Q: The target is a toxin from Caedibacter taeniospiralis, or possibly one domain of it: MKFKYSEEKNSWLLEQRGIGFAEMITEIEKGNIIDIVMHTNQTRYPHQRVMRILCLGTVYCVPYVKETEDVFFLKTLYPSRKATKEYLRQLKEE

The starting antibody Fv, numbered sequentially along each chain, is: VH: EVQLLESGGGLVQPGGSLRLSCAASGFTFRSYGMSWVRQAPGKGLEWVSAIGPNSYFIYYADSVKGRFTISRDNSKNTLYLQMNSLRAEDTAVYYCAKYLFLLDYWGQGTLVTVSS VL: DIQMTQSPSSLSASVGDRVTITCRASQSINDYLNWYQQKPGKAPKLLIYAASKLRSGVPSRFSGSGSGTDFTLTISSLQPEDFATYYCQQDYNFKSLTFGQGTKVEIK

A: All structures and binding effects here are computed predictions, not experimental measurements.

Q: What happens with arginine in place of VH Leu102 and aspartate in place of VL Tyr32? The leucine touches the toxin's Glu69, while the tyrosine lies against its Met38 and Arg49 and hydrogen-bonds to its Gln48 backbone.

A: Predicted affinity is far lower than for the starting design. No reliable bound arrangement emerges, so the contacts cannot explain the loss.

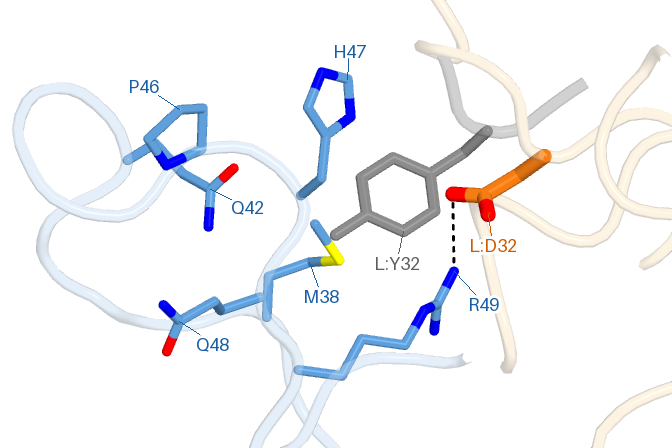
Aspartate in place of VL Tyr32 near the toxin's Met38, Gln48 and Arg49, with the old side chain gray, the new one orange and toxin residues blue. The close-ups each come from a single predicted structure, whose polar contacts are dashed; a bond that most other predictions lack is treated as absent in the text.

Q: What about phenylalanine in place of VH Ser31, which hydrogen-bonds to the toxin's Glu29 backbone, and threonine in place of VH Pro53, which rests on its Gly31?

A: The pair is predicted to destabilize the complex severely, again leaving no dependable pose. The added bulk or the loss of proline's rigidity could be responsible.

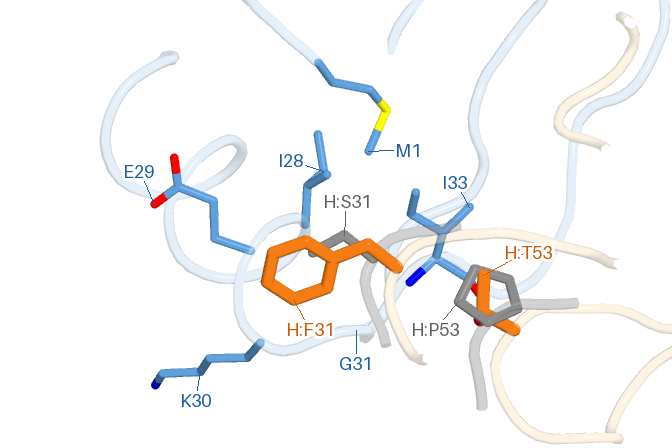
Phenylalanine in place of VH Ser31 and threonine in place of VH Pro53, near the toxin's Glu29, Lys30 and Gly31.

Q: Next come tryptophan in place of VH Tyr32 and tyrosine in place of VL Lys53. The original residues hydrogen-bond to the toxin's backbone at Met1 and Lys66, respectively.

A: The predicted effect is negative. Tryptophan still touches Met1, but the new tyrosine finds no lasting partner. The lost backbone hydrogen bonds are a likely cause.

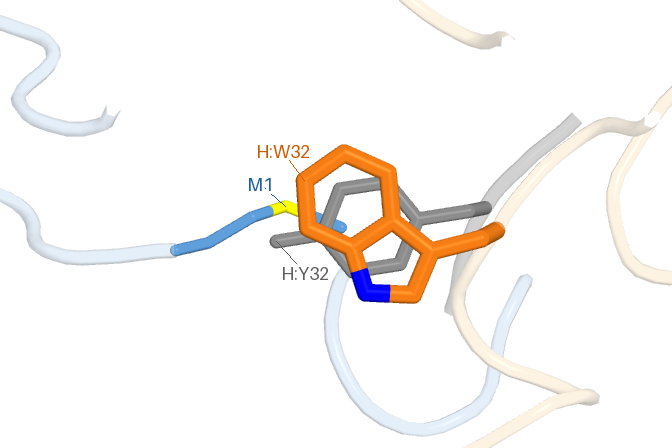
Tryptophan in place of VH Tyr32, beside the toxin's Met1.

Q: Consider phenylalanine in place of VH Leu100 and aspartate in place of VH Phe101. The leucine touches the toxin's Ile33 and Ile36. Phe101 lies against its Met1, Ile36, Met51, Tyr64 and Phe72, with a backbone hydrogen bond to Lys66.

A: Predicted affinity is much higher, making this the best design so far. Phe100 reaches the toxin's Met1, Ile28, Ile33, Ile36, Met51 and Phe72, while Asp101 hydrogen-bonds to its Tyr64 and forms a salt bridge with its Lys66. The pair seems to divide the work, with a ring covering the hydrophobic patch and a carboxylate satisfying its polar rim.

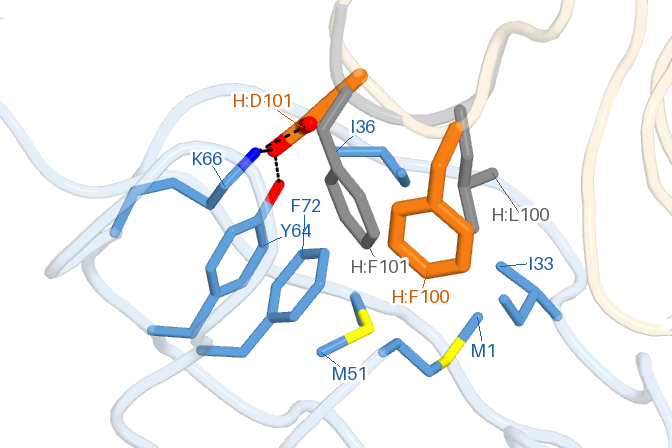
Phenylalanine in place of VH Leu100 and aspartate in place of VH Phe101, with the toxin's Ile36, Met51, Tyr64, Lys66 and Phe72.

Q: Building on that, how do leucine in place of VH Ser31 and alanine in place of VH Tyr56 fare? The serine bonds to the toxin's Glu29 backbone, and the tyrosine covers its Asn32, Ile33, Ile34 and Tyr87.

A: The predicted effect is strongly negative. Leucine touches Glu29 without the hydrogen bond, and alanine reaches only Ile34. VH Pro53 and Asn54 also lose contacts, suggesting that the surrounding loop sits less snugly.

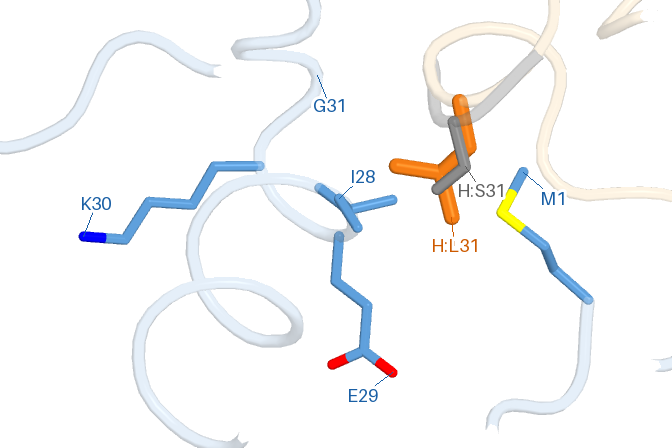
Leucine in place of VH Ser31, near the toxin's Ile28, Glu29 and Lys30.

Q: What does threonine in place of VL Tyr32 do alone? The tyrosine now touches the toxin's Met38 and Arg49 and bonds to the backbone of its His47 and Gln48.

A: It is predicted to stabilize the complex and joins the best design so far. Threonine keeps only the Met38 contact, so the contacts do not explain the gain. Perhaps a small, neutral side chain fits here with less strain.

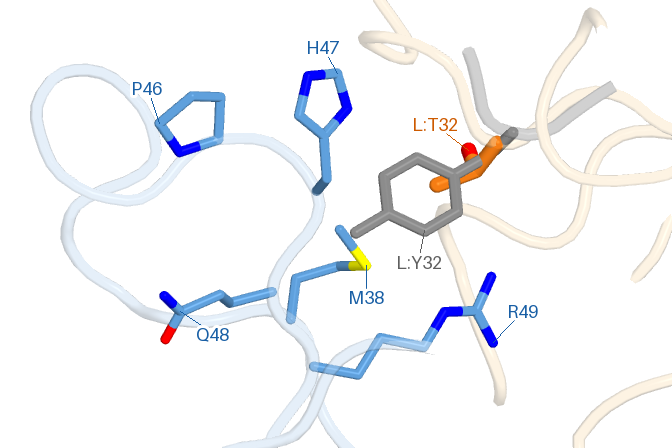
Threonine in place of VL Tyr32, near the toxin's Met38, His47, Gln48 and Arg49.

Q: And aspartate in place of VL Asn93, which has no stable toxin contact, with leucine in place of VL Phe94, which touches the toxin's Ile36?

A: Predicted affinity is essentially unchanged, so neither is kept. Aspartate stays unengaged, while leucine touches Ile36 and the toxin's Arg49. Another hydrophobic side chain can apparently stand in for the ring.

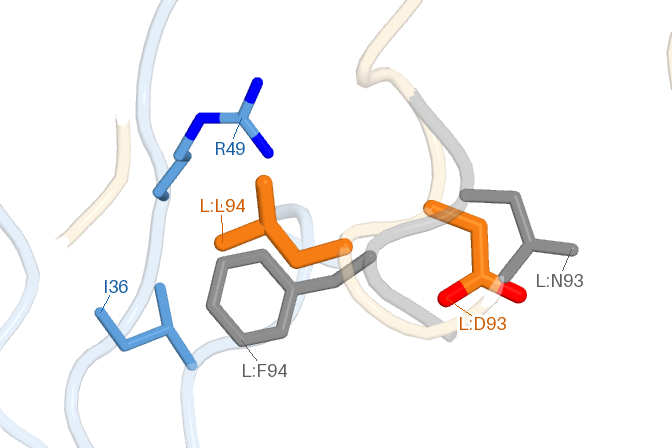
Aspartate in place of VL Asn93 and leucine in place of VL Phe94, with the toxin's Ile36 and Arg49.

Q: What about only aspartate in place of the unengaged VL Asn93?

A: The predicted effect is neutral, and the best design so far stands. The added charge has no steady toxin partner, which probably explains the indifference.

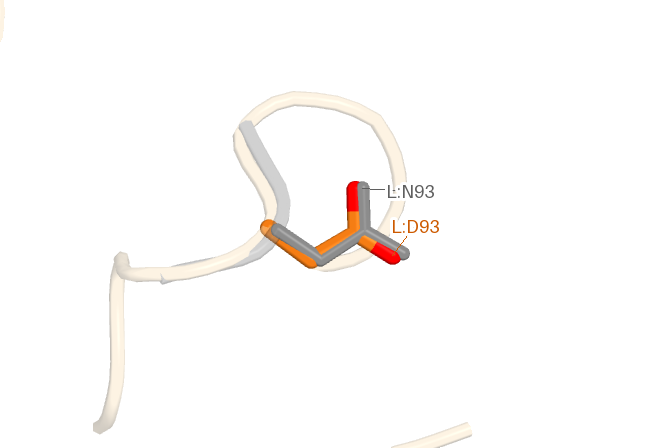
Aspartate in place of VL Asn93, with no toxin residue close enough to draw.

Q: The next variant has leucine in place of VH Phe100, on the hydrophobic patch, and serine in place of VH Asp104, which sits near the like charge of the toxin's Asp70.

A: Predicted affinity stays about level, and neither is adopted. Leucine keeps only the toxin's Ile33, Ile36 and Phe72, and serine grazes its Glu69. That glutamate gains a salt bridge with VL Arg55 but loses its bonds to VL Ser56. Relief of repulsion may offset poorer packing, or leucine may simply suffice alongside VH Asp101.

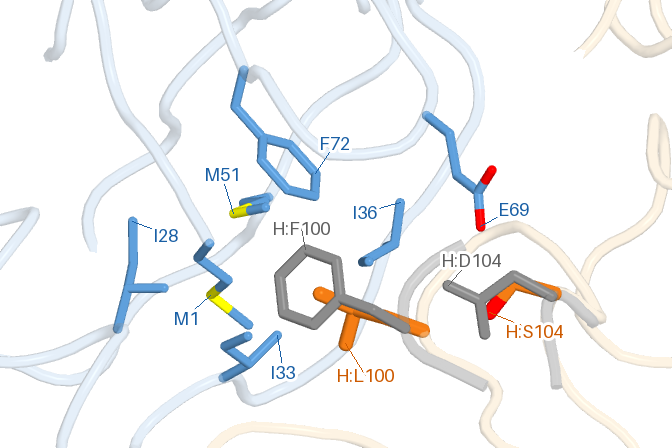
Leucine in place of VH Phe100 and serine in place of VH Asp104, with the toxin's Ile33, Ile36, Glu69 and Phe72.

Q: Take threonine in place of VH Tyr56 and aspartate in place of VL Arg55. The tyrosine spans the toxin's Asn32, Ile33, Ile34, Leu54 and Tyr87, and the arginine lies against its Glu69.

A: Predicted affinity is much lower. Threonine bonds to the Ile33 backbone but covers only Ile33 and Ile34. Aspartate brings a negative charge near Glu69, which loses a hydrogen bond to VL Ser56. Both reduced coverage and repulsion plausibly contribute.

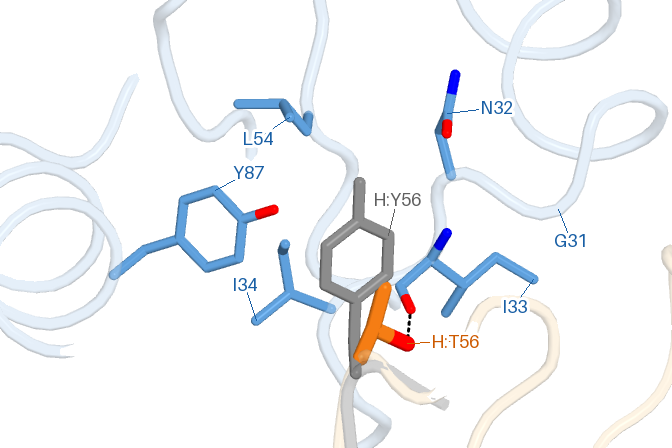
Threonine in place of VH Tyr56, near the toxin's Asn32, Ile33, Ile34, Leu54 and Tyr87.

Q: How about aspartate in place of VH Asn54 and tryptophan in place of VH Phe57? The asparagine hydrogen-bonds to the toxin's Asn32 and its Lys30 and Gly31 backbone, and the phenylalanine rests on its Asp35.

A: This variant is predicted to destabilize the complex greatly. Tryptophan retains the Asp35 contact, but aspartate only brushes Gly31 and Asn32. Unlike asparagine's amide, a carboxylate cannot donate hydrogen bonds, which may explain the vanished network.

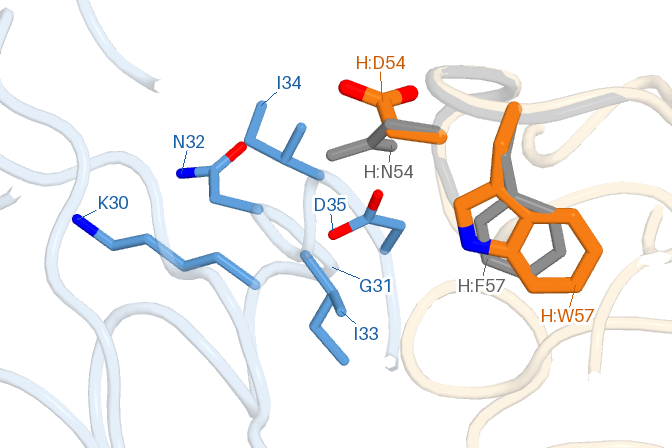
Aspartate in place of VH Asn54 and tryptophan in place of VH Phe57, along the toxin's Lys30 to Asp35.

Q: What follows from arginine in place of both VH Tyr32, bonded to the toxin's Met1 backbone, and VL Thr32, which touches its Met38?

A: Predicted affinity is lower. The VH arginine touches Met1 without the hydrogen bond, and VH Ser31 loses its bond to the toxin's Glu29. The VL arginine keeps Met38 but meets the toxin's Arg49, so repulsion probably adds to the cost.

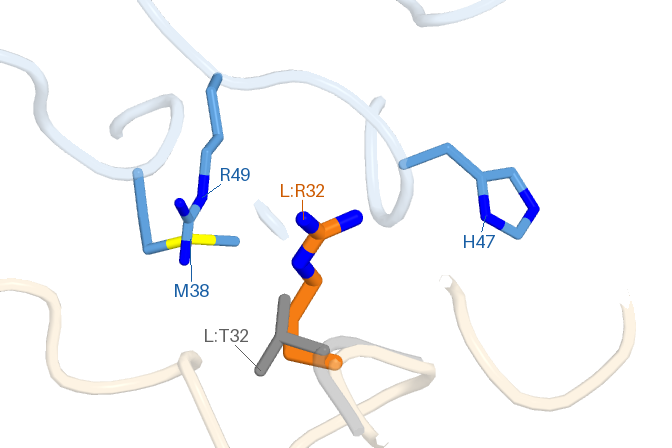
Arginine in place of VL Thr32, near the toxin's Met38, His47 and Arg49.

Q: Now take phenylalanine in place of VH Tyr99 with aspartate in place of VL Asn93. Neither original residue contacts the toxin consistently.

A: The predicted effect is positive, and both enter the best design so far. Neither new residue engages the toxin, though VL Phe94 gains contact with its Arg49. Since the aspartate alone was neutral, Phe99 probably matters, by itself or in combination. The contacts reveal little, but it might help position the neighboring VH Phe100 and Asp101.

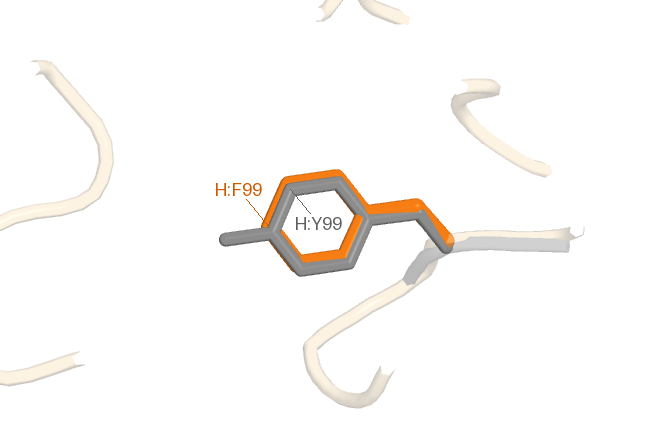
Phenylalanine in place of VH Tyr99, with no toxin residue close enough to draw.

Q: And histidine in place of VH Phe100, on the hydrophobic patch, with serine in place of VL Phe94, which touches the toxin's Ile36 and Arg49?

A: Together they are predicted to destabilize the complex. Histidine loses the toxin's Ile28 and Ile33, and serine trades its packing for a hydrogen bond to the Ile36 backbone. Polar groups seem to cover this greasy surface poorly.

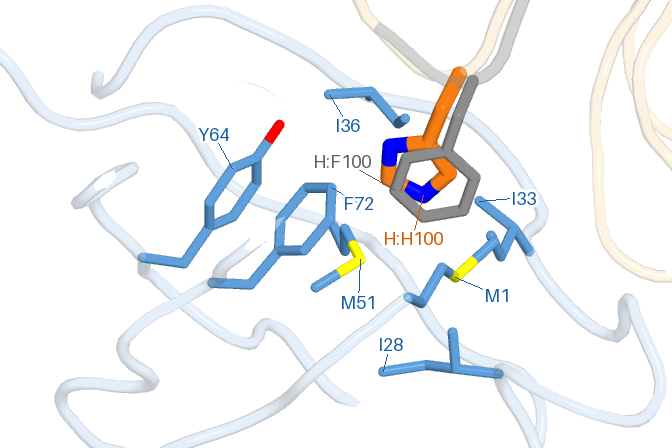
Histidine in place of VH Phe100, near the toxin's Ile28, Ile33, Ile36, Met51 and Phe72.

Q: What about aspartate in place of VH Arg30, which skims the toxin's Glu29, Lys30 and Gly31, with arginine in place of VH Phe100 on the same hydrophobic patch?

A: The predicted effect is negative. Aspartate remains peripheral, while arginine retains only the toxin's Met1 and Phe72. A charge is probably ill suited to that patch, although the substitutions are not separated.

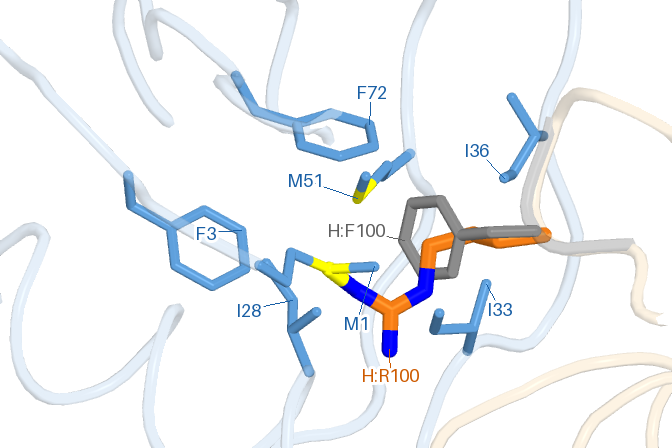
Arginine in place of VH Phe100, near the toxin's Met1, Ile36, Met51 and Phe72.

Q: How does aspartate in place of VL Tyr92, which lies against the toxin's Met38, compare?

A: Predicted affinity hardly moves, and it is not kept. Aspartate only grazes Met38 and the toxin's Arg49, suggesting that the ring's packing is dispensable.

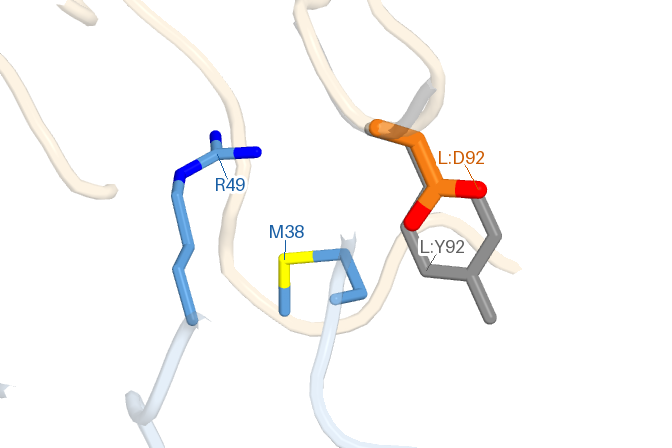
Aspartate in place of VL Tyr92, near the toxin's Met38 and Arg49.

Q: Which design is best overall?

A: It carries VH Phe99, Phe100 and Asp101 with VL Thr32 and Asp93. Its modelled interface is confident, and its predicted affinity is far higher than the starting design's.

Its sequence is: VH: EVQLLESGGGLVQPGGSLRLSCAASGFTFRSYGMSWVRQAPGKGLEWVSAIGPNSYFIYYADSVKGRFTISRDNSKNTLYLQMNSLRAEDTAVYYCAKFFDLLDYWGQGTLVTVSS VL: DIQMTQSPSSLSASVGDRVTITCRASQSINDTLNWYQQKPGKAPKLLIYAASKLRSGVPSRFSGSGSGTDFTLTISSLQPEDFATYYCQQDYDFKSLTFGQGTKVEIK

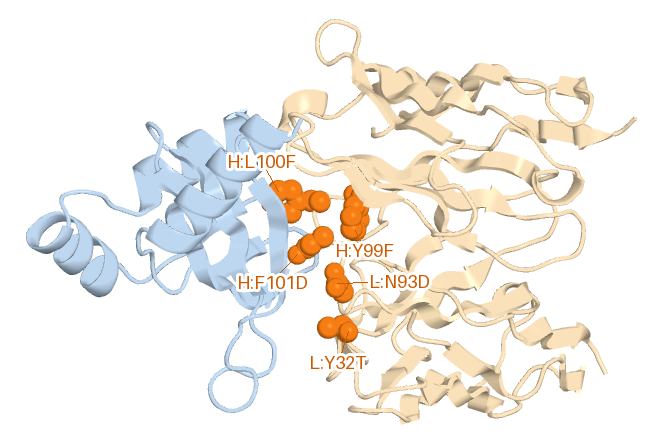
The final complex, with the toxin pale blue, the antibody pale orange and the side chains that differ from the start as orange spheres.

Q: What does this toxin want from a binder?

A: The predictions favor a hydrophobic residue at VH position 100, covering the patch around the toxin's Ile33, Ile36 and Phe72, beside VH Asp101 facing its Tyr64 and Lys66. They also favor phenylalanine at VH position 99, a small, neutral threonine at VL position 32 and a hydrophobic side chain at VL position 94.

Mostly from paired substitutions, they support keeping the hydrogen bonds of VH Ser31, Tyr32 and Asn54 and the broad ring of VH Tyr56. VL positions 92 and 93 appear tolerant. The predictions argue against polar or charged groups on the hydrophobic patch, bulk at VH position 31, positive charge beside the toxin's Arg49 and negative charge beside its Glu69.